How does a small antibody domain hold a surface where acidic and basic side chains alternate along a helix, while an aromatic ring and a greasy loop sit close by? Charged partners need matching charges, the greasy patch needs nonpolar cover, and a side chain suited to one can be wasted on the other. The target is a putative quinol monooxygenase from Actinomycetes, and the binder is a nanobody. All structures and binding outcomes here are computed, not measured in any experiment.

Target sequence: MLTAILDLSLRPDDLEASLATLREILVDTRAFPGCAGVEVLVDTTDPTHVVVFERWDSDEADAAYRAWRAGEGASGLGDLLAAPPTLTRFHTVD

Starting nanobody: QVQLQESGGGLVQAGGSLRLSCAASGIAVSRSAVAWYRQTPGKQRERIAIIFRSGSIMYVDSVKGRFTISRDDAKNTMYLQMNSLIPEDTAVYYCNLGTASLEGTEEFWGRGTQVTVSS

This is the structural model for those sequences.
Amino acid sequence: MLTAILDLSLRPDDLEASLATLREILVDTRAFPGCAGVEVLVDTTDPTHVVVFERWDSDEADAAYRAWRAGEGASGLGDLLAAPPTLTRFHTVD
Amino acid sequence: QVQLQESGGGLVQAGGSLRLSCAASGIAVSRSAVAWYRQTPGKQRERIAIIFRSGSIMYVDSVKGRFTISRDDAKNTMYLQMNSLIPEDTAVYYCNLGTASLEGTEEFWGRGTQVTVSS
């Protein structure tokens, strides 16, 4: 089980529309082979700071998903962002 | 309310073809991830084909080259063209649509249509 944490800084104009667009992008994430779940978290002190918490069945599933988003599955996520996103990966120990 | 109506199932000889349809109401096929699943008794339901919301298509290996998933946005309908059928394709086939919701993704299922391939 791999956990990927995607840290996002959204553009401040029309945050509601940006979150709606993000939810639509994540439909395909949740449907991608080996995705075990996705949560979208909004920082309680900064509504432009959003974290996407992803669980993947394997490192291979995560890698395949990233490759797909880099090509055929490109989502346009960058259009929502004020700064480049940060992606950090973890293996579950418990 | 969302409703999915499958049709096109039935009995067919090995080597034959069938086209399954899934007509949707209350939800736009064009804004959904759309998929076909199948299930044989005693086994888990298997997703065999998907059109992602992005438009990208994936198939499981057992049906690649024989089955084609498609959609007609104007008719709000998705299809599964099944060619070169073999007895192992005998199953109940379900359509599935997934869309964005405040709680993540909301899924909708058809009632299923039986496909029986005789040897």

Residues are counted straight along each chain, not by an antibody scheme. On the target, the helices offer R23, E24, V27, D28, R30, A31 and W68, and the loops add F32, P33, E72 and G73. On the starting nanobody, R31 in CDR1 forms a salt bridge with E24, and the side chain of framework R47 hydrogen-bonds to the backbone of A31. CDR2 does most of the work. Its F52 covers D28, A31, F32 and W68, R53 pairs with E24 and touches V27, S54 and S56 form hydrogen bonds, and M58 rests on F32 and P33. In CDR3, A100 sits against R23 and E24.

## G104Y

When compared with the starting design, has the G104Y mutant improved its binding to the target? No, predicted binding declines, and by a wide margin. G104 lies in CDR3, with only slight contact to the target's R30. With tyrosine there, the model finds no trustworthy placement, so no new contact can be read. A likely reason is bulk: a large ring replaces a residue with no side chain. The start remains the running best.

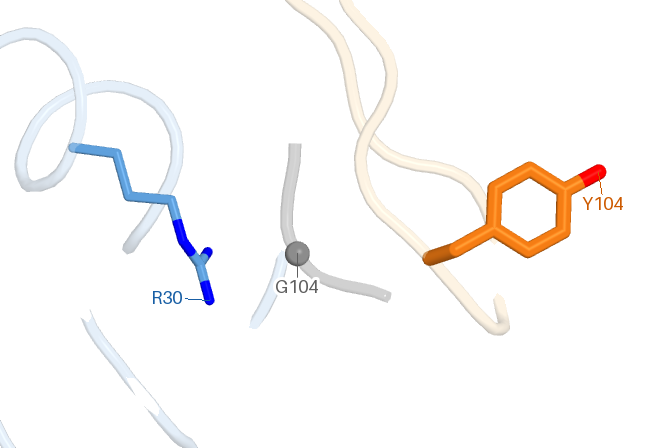
G104Y, with the old side chain in gray, the new one in orange and the target's R30 in blue, laid onto the earlier design's pose. Throughout, dashed lines are the polar contacts of just the one model drawn; only those that persist from model to model count as bonds in the text.

## S56M/M58V/A100F

What is the expected effect of S56M/M58V/A100F on binding? It is expected to diminish binding severely. Before the change, S56 hydrogen-bonds to the target's W68 and E72, M58 covers F32 and P33, and A100 lies against R23 and E24. None of the three replacements settles into a reliable pose. Methionine cannot hydrogen-bond as serine does, which may contribute, but the substitutions arrive together and none can be blamed alone. The running best is unchanged.

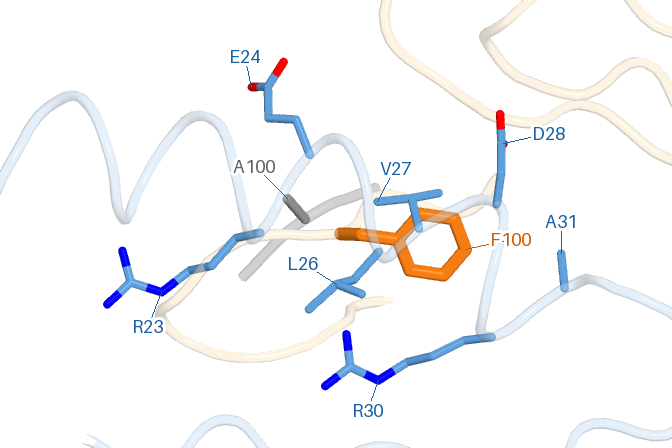
A100F laid onto the earlier design's pose, with the target's R23, E24, L26, V27, D28, R30 and A31.

## T99N

True or false: the T99N mutant would outperform the running best in binding the target. False, it is predicted to underperform badly. This CDR3 residue only grazes the target's V27, and asparagine does the same. Elsewhere the model even gains contacts: the backbone of S101 hydrogen-bonds to R23, and T105 leans on R30. The contacts therefore do not explain the fall. The start stays in place.

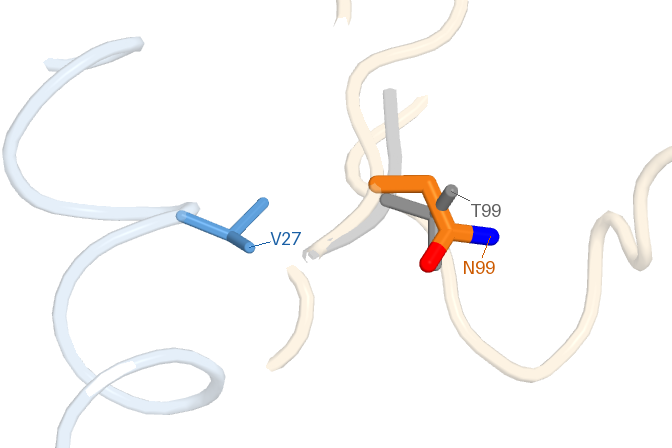
T99N beside the target's V27.

## R53K

What does R53K do to affinity for the target? It reduces it sharply, by prediction. The swap in CDR2 looks conservative, and K53 keeps everything R53 had: the salt bridge with the target's E24, contact with V27 and a backbone hydrogen bond to D28. The losses are nearby, where R31 gives up its own salt bridge with E24 and S54 leaves W68. M58 gains W68 and T105 gains V27, apparently without compensating. The lost charge pairing at R31 is a plausible cause. R53 stays.

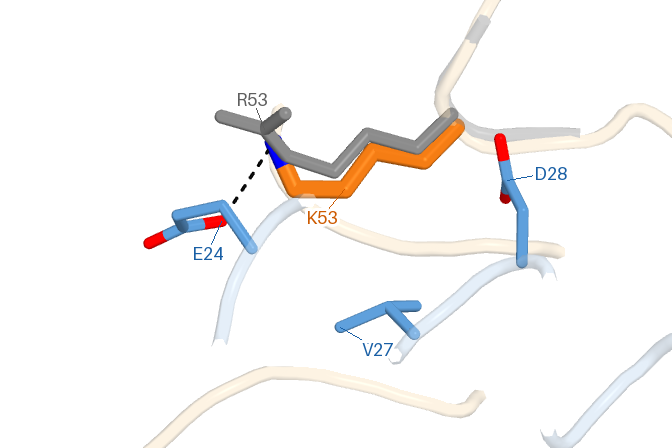
R53K with the target's E24, V27 and D28.

## F52Y/S54D/T105P

Does F52Y/S54D/T105P make this binder stickier to the target? No, it is predicted to be much less sticky. F52 covers the target's D28, A31, F32 and W68, S54 makes a backbone hydrogen bond to D28 and touches W68, and T105 lightly meets V27 and R30. After the change, no dependable pose remains for any of them. Aspartate at 54 brings a negative charge near the target's negative D28, which may hurt, though the three effects cannot be separated. The start is kept again.

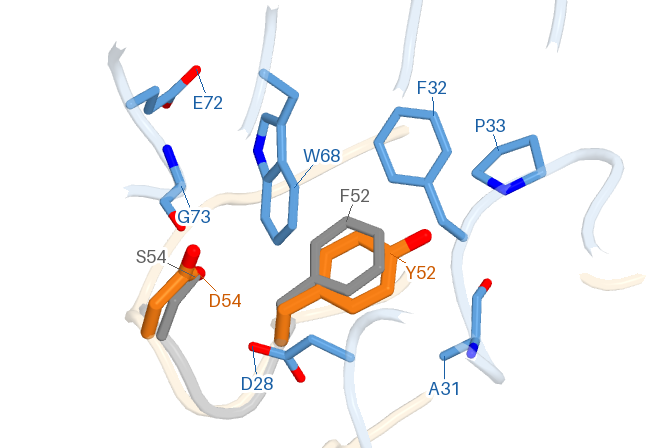
F52Y and S54D laid onto the earlier design's pose, with the target's D28, A31, F32, P33, W68, E72 and G73.

## L102G

Would ordering L102G give a better binder than the running best? Yes, a far better one, according to the prediction. L102 is a CDR3 residue that brushes the target's R23, and glycine has the same slight contact. The one listed gain is that M58 now reaches W68. A greasy leucine beside a charged arginine probably earns little, so removing it may cost little, but the contacts only partly explain so large a gain. G102 is carried forward.

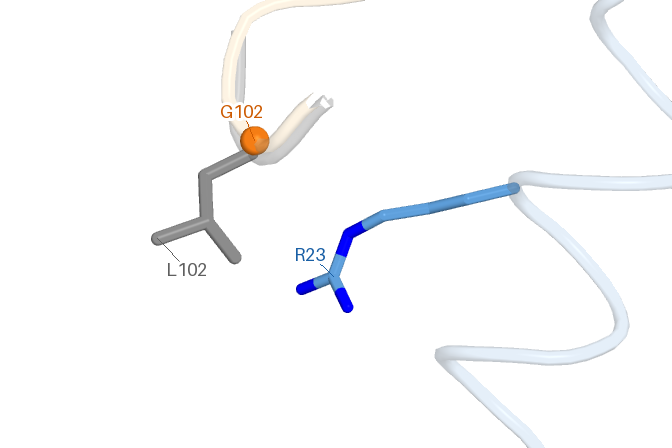
L102G beside the target's R23.

## S54R

When compared with the running best, has the S54R mutant improved its binding? No, binding is predicted to decline steeply. S54 has a backbone hydrogen bond to the target's D28 and touches G73. Arginine keeps the bond but loses G73. Its neighbor S56 also loses its hydrogen bond to E72 and its packing against W68. New contacts from R47 to P33, I50 to A31 and T105 to R30 do not appear to make up for this. A long, charged side chain seems to disturb this part of CDR2. S54 stays.

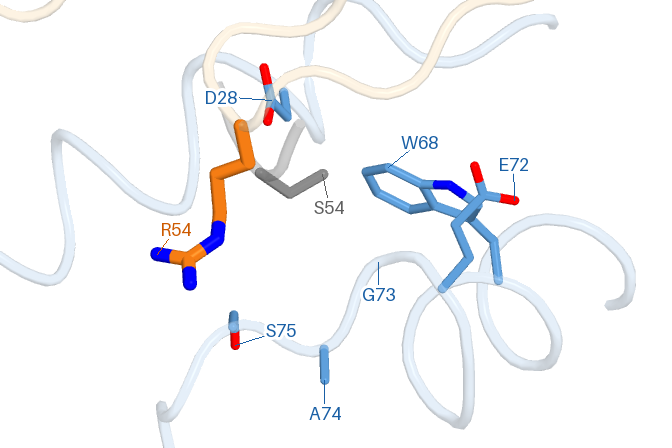
S54R with the target's D28, W68, E72, G73, A74 and S75.

## G104Y beside G102

What is the expected effect of G104Y on binding, now that position 102 is glycine? It is expected to diminish binding strongly. This time the model gives a pose, but Y104 makes no lasting contact with the target, while neighboring T105 gains a hydrogen bond and packing with R30. The large ring seems to find no useful partner here. G104 is retained.

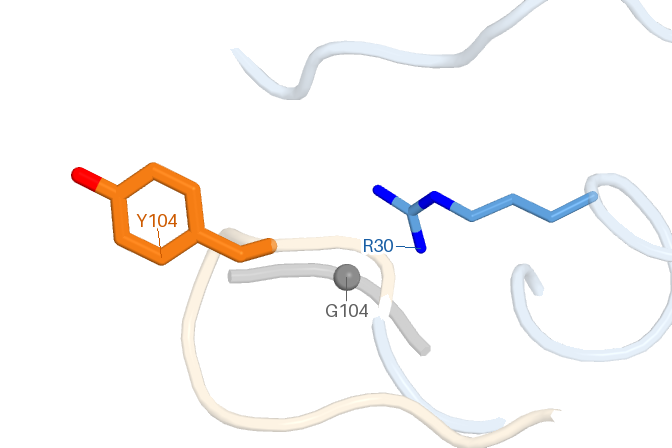
G104Y in the design carrying G102, with the target's R30.

## G104L

True or false: the G104L mutant would outperform the running best. False, it is predicted to underperform by far. L104 does reach the target, resting on R23. Meanwhile, the side chain of R53 loses its hydrogen bond to the backbone of E24, and S56 loses its packing against E72. Greasy bulk against a charged arginine looks like a poor trade for those CDR2 contacts. Glycine stays at 104.

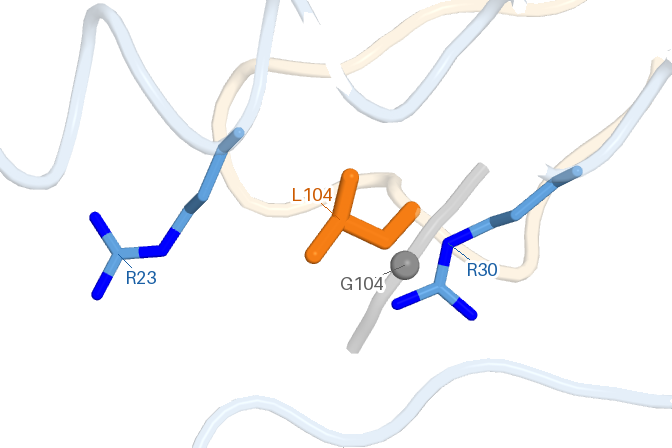
G104L with the target's R23 and R30.

## R53L/G98A/G102R

What does R53L/G98A/G102R do to affinity for the target? It raises it, by prediction. R53 gives up its salt bridge with the target's E24 and its side-chain hydrogen bond to that residue's backbone. L53 still touches E24 and V27 and keeps the backbone hydrogen bond to D28. In CDR3, A98 grazes V27 and R102 grazes R23, much as the glycines did. Leucine's nonpolar side chain may suit V27 better than a charged one, but the trio is untested one by one. All three substitutions join the running best.

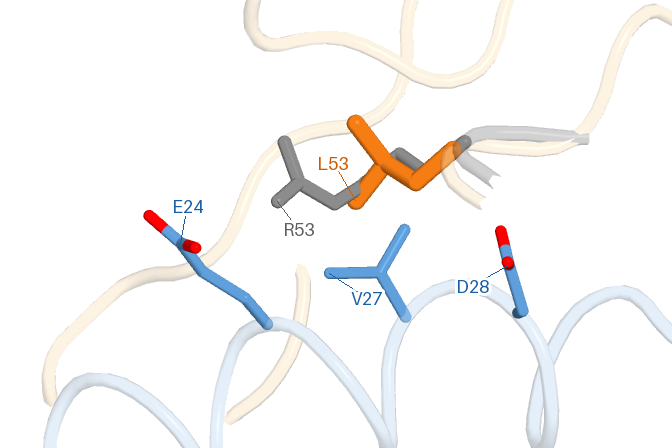
R53L with the target's E24, V27 and D28.

## M58F/S101T/E103K

Does M58F/S101T/E103K make this binder stickier to the target? No, it is predicted to be about equally sticky. F58 covers the same target residues as M58, namely F32, P33 and W68, and S54 picks up contact with W68. In CDR3, T101 still only skims R23, and position 103 has no lasting contact before or after. Both methionine and phenylalanine are large and nonpolar, which probably suits this greasy patch. The running best stays as it is.

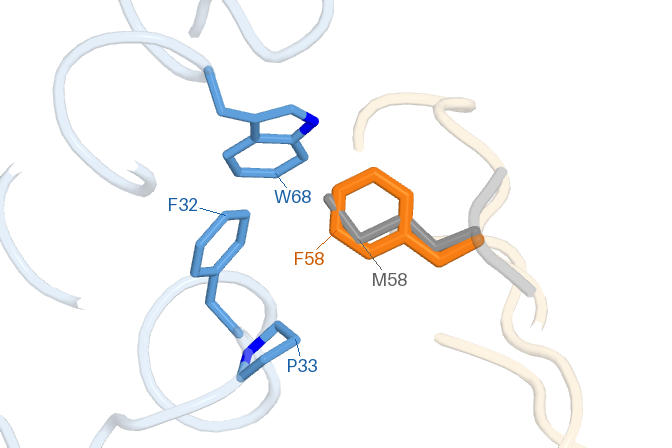
M58F with the target's F32, P33 and W68.

## F52L/A100V/G104Y

Would ordering F52L/A100V/G104Y give a better binder than the running best? No, a much worse one is predicted. L52 keeps the target's D28, A31 and W68 but loses F32, V100 trades E24 for V27, and Y104 finds no stable partner. S54 gains a side-chain hydrogen bond to D28 and contact with W68. Tyrosine at 104 is already strongly unfavorable on its own in earlier designs, so its bulk may account for much of this; the other two cannot be judged separately. None is kept.

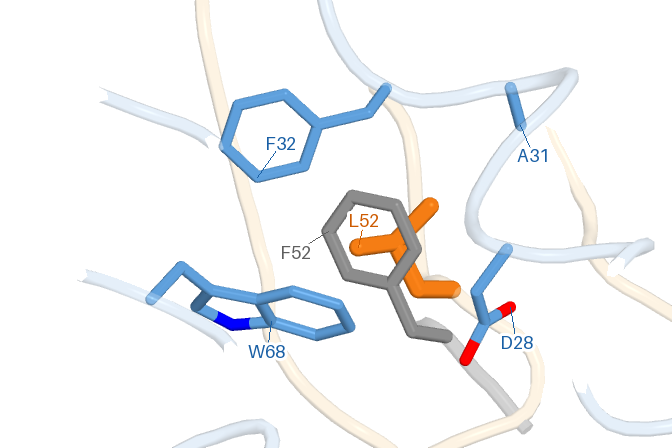
F52L with the target's D28, A31, F32 and W68.

## L53R/M58N/A98G

When compared with the running best, has the L53R/M58N/A98G mutant improved its binding? No, a large decline is predicted. R53 recovers the salt bridge with the target's E24 and keeps the backbone bond to D28, but loses V27. N58 loses all steady contact with F32, P33 and W68, while G98 still grazes V27. Small, polar asparagine is a poor match for a greasy patch, a likely part of the loss, though three changes share it. L53, M58 and A98 remain.

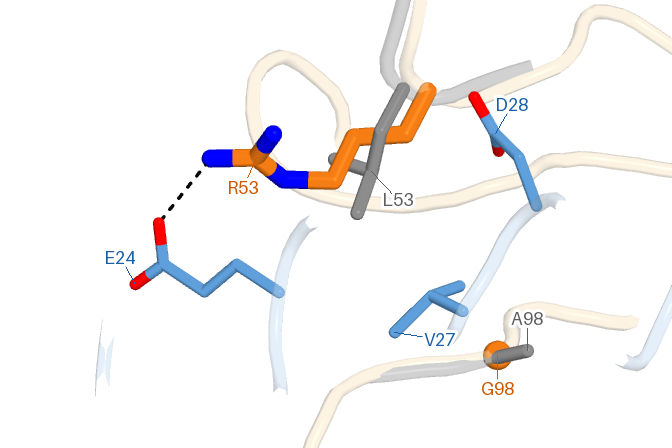
L53R and A98G with the target's E24, V27 and D28.

## V29F/S101T/E103K

What is the expected effect of V29F/S101T/E103K on binding? It is expected to have almost no effect. Position 29 in CDR1 has no lasting contact with the target as valine or phenylalanine, and the same is true of 103 as glutamate or lysine. T101 skims R23 just as S101 did. With so little touching the target, a tie is unsurprising. The running best is unchanged.

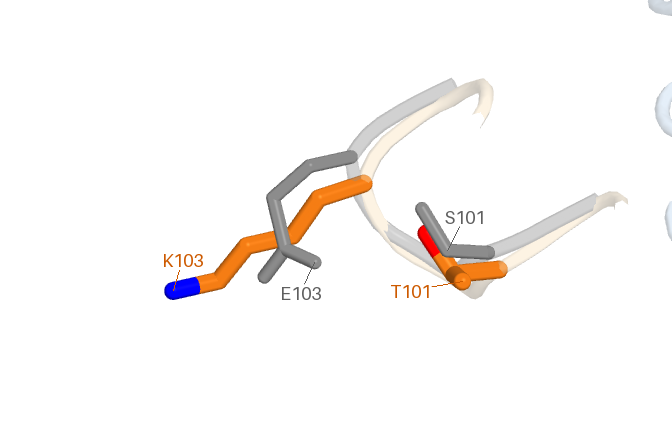
S101T and E103K, with no target residue close enough to be drawn.

## I50V/S56V/A98S

True or false: the I50V/S56V/A98S mutant would outperform the running best. False, it is predicted to fall far short. V56 still lies against the target's W68 and E72 but loses serine's hydrogen bonds to both. V50 loses a faint touch on A31, S98 still grazes V27, and M58 comes away from W68. S54 gains a side-chain hydrogen bond to D28. Valine's side chain cannot hydrogen-bond, which plausibly matters at 56, but the bundle hides each share. I50, S56 and A98 stay.

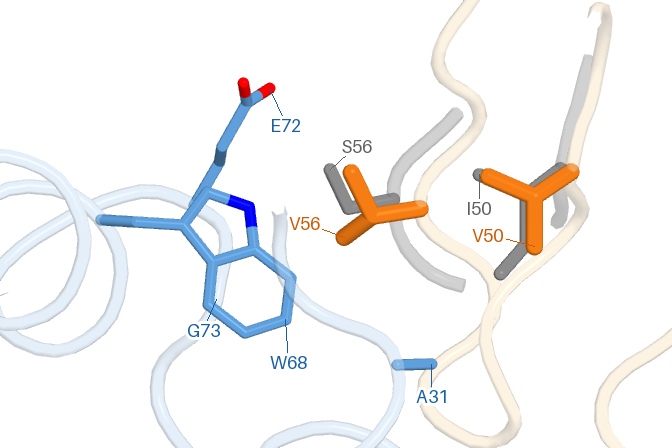
S56V and I50V with the target's A31, W68, E72 and G73.

## S54V/S101T/E103K

What does S54V/S101T/E103K do to affinity for the target? It raises it, by prediction. V54 keeps the backbone hydrogen bond to the target's D28 and the contact with G73, and adds W68. T101 and K103 change no contact, and the same pair twice accompanies a tie in earlier mutants. That points towards valine, whose nonpolar side chain suits the aromatic W68, although S54V is never tried alone. All three are carried forward.

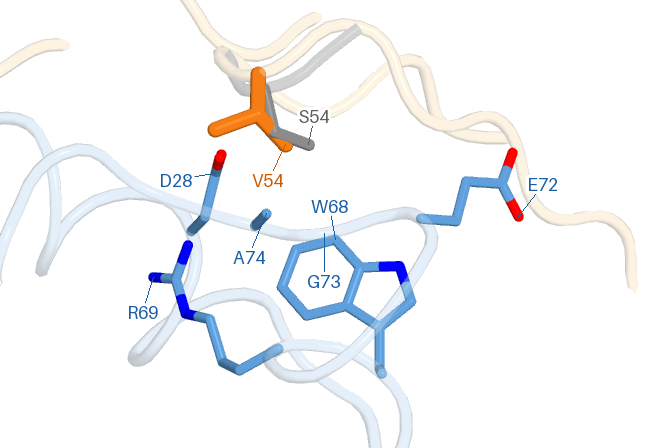
S54V with the target's D28, W68, R69, E72, G73 and A74.

## V54S/A98G/R102Y

Does V54S/A98G/R102Y make this binder stickier to the target? No, it is predicted to be far less sticky. S54 shows the same contacts as V54, with D28, W68 and G73, and G98 still grazes V27. Y102 keeps a light touch on R23 but loses the one R102 had on E16. Tyrosine lacks arginine's positive charge, which could weaken that approach to an acidic residue, yet so small a change in contacts does not explain so large a fall. V54, A98 and R102 stay.

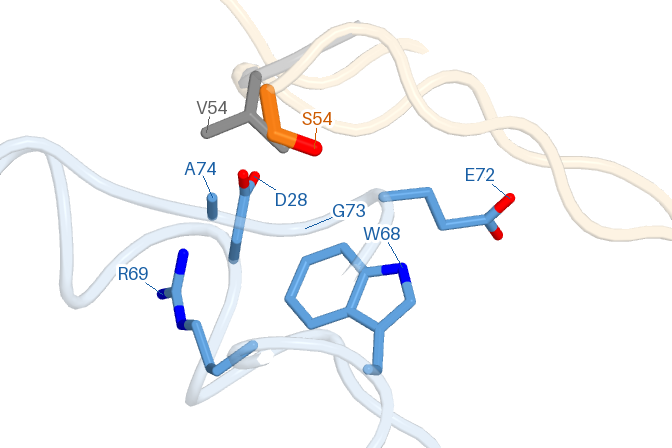
V54S with the target's D28, W68, R69, E72, G73 and A74.

## The finished design

The overall best is the design with R53L, S54V, G98A, S101T, L102R and E103K relative to the start, and it is predicted to bind far better than that start.

Final nanobody: QVQLQESGGGLVQAGGSLRLSCAASGIAVSRSAVAWYRQTPGKQRERIAIIFLVGSIMYVDSVKGRFTISRDDAKNTMYLQMNSLIPEDTAVYYCNLATATRKGTEEFWGRGTQVTVSS

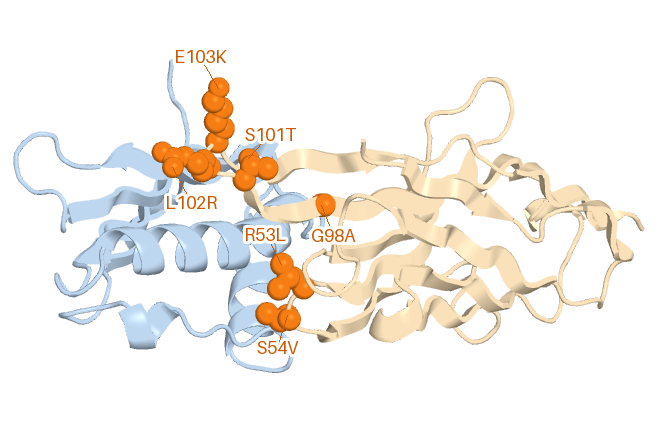
The whole final complex, with the target in pale blue, the binder in pale orange and the side chains that differ from the start as orange spheres.

## What this target wants from a binder

The predictions favor a CDR2 that is mostly nonpolar but keeps its hydrogen bonds. Position 58 wants a large nonpolar side chain over the target's F32, P33 and W68: methionine and phenylalanine look interchangeable, while asparagine and valine appear only in losing bundles. Position 52 is best left as phenylalanine, since tyrosine and leucine both fail in company. Position 54 seems to favor small, nonpolar valine near W68; arginine alone is strongly unfavorable, and aspartate fails within a bundle. Position 53 does well as leucine against V27, though that gain is shared, while lysine alone is much worse than arginine. Serine at 56 is worth keeping for its hydrogen bonds to W68 and E72, as both nonpolar replacements come in losing bundles.

In CDR3, the clearest warning is at 104, where glycine is favored and both tyrosine and leucine alone are costly. T99 is also best left alone, for reasons the contacts do not show. At 102, glycine clearly beats leucine, and arginine belongs to a winning set. Alanine at 98 and 100 is the safer choice, though the alternatives that fail there are never tested alone. Threonine at 101 and lysine at 103 look harmless.

R31, paired with E24, and R47, bonded to the backbone of A31, persist in the final model. Neither is ever substituted, so keeping them is a cautious choice rather than a tested one. Above all, the predictions advise against adding bulk at 104 or placing a polar side chain over the greasy patch, and they show that keeping the visible contacts does not guarantee keeping the predicted affinity.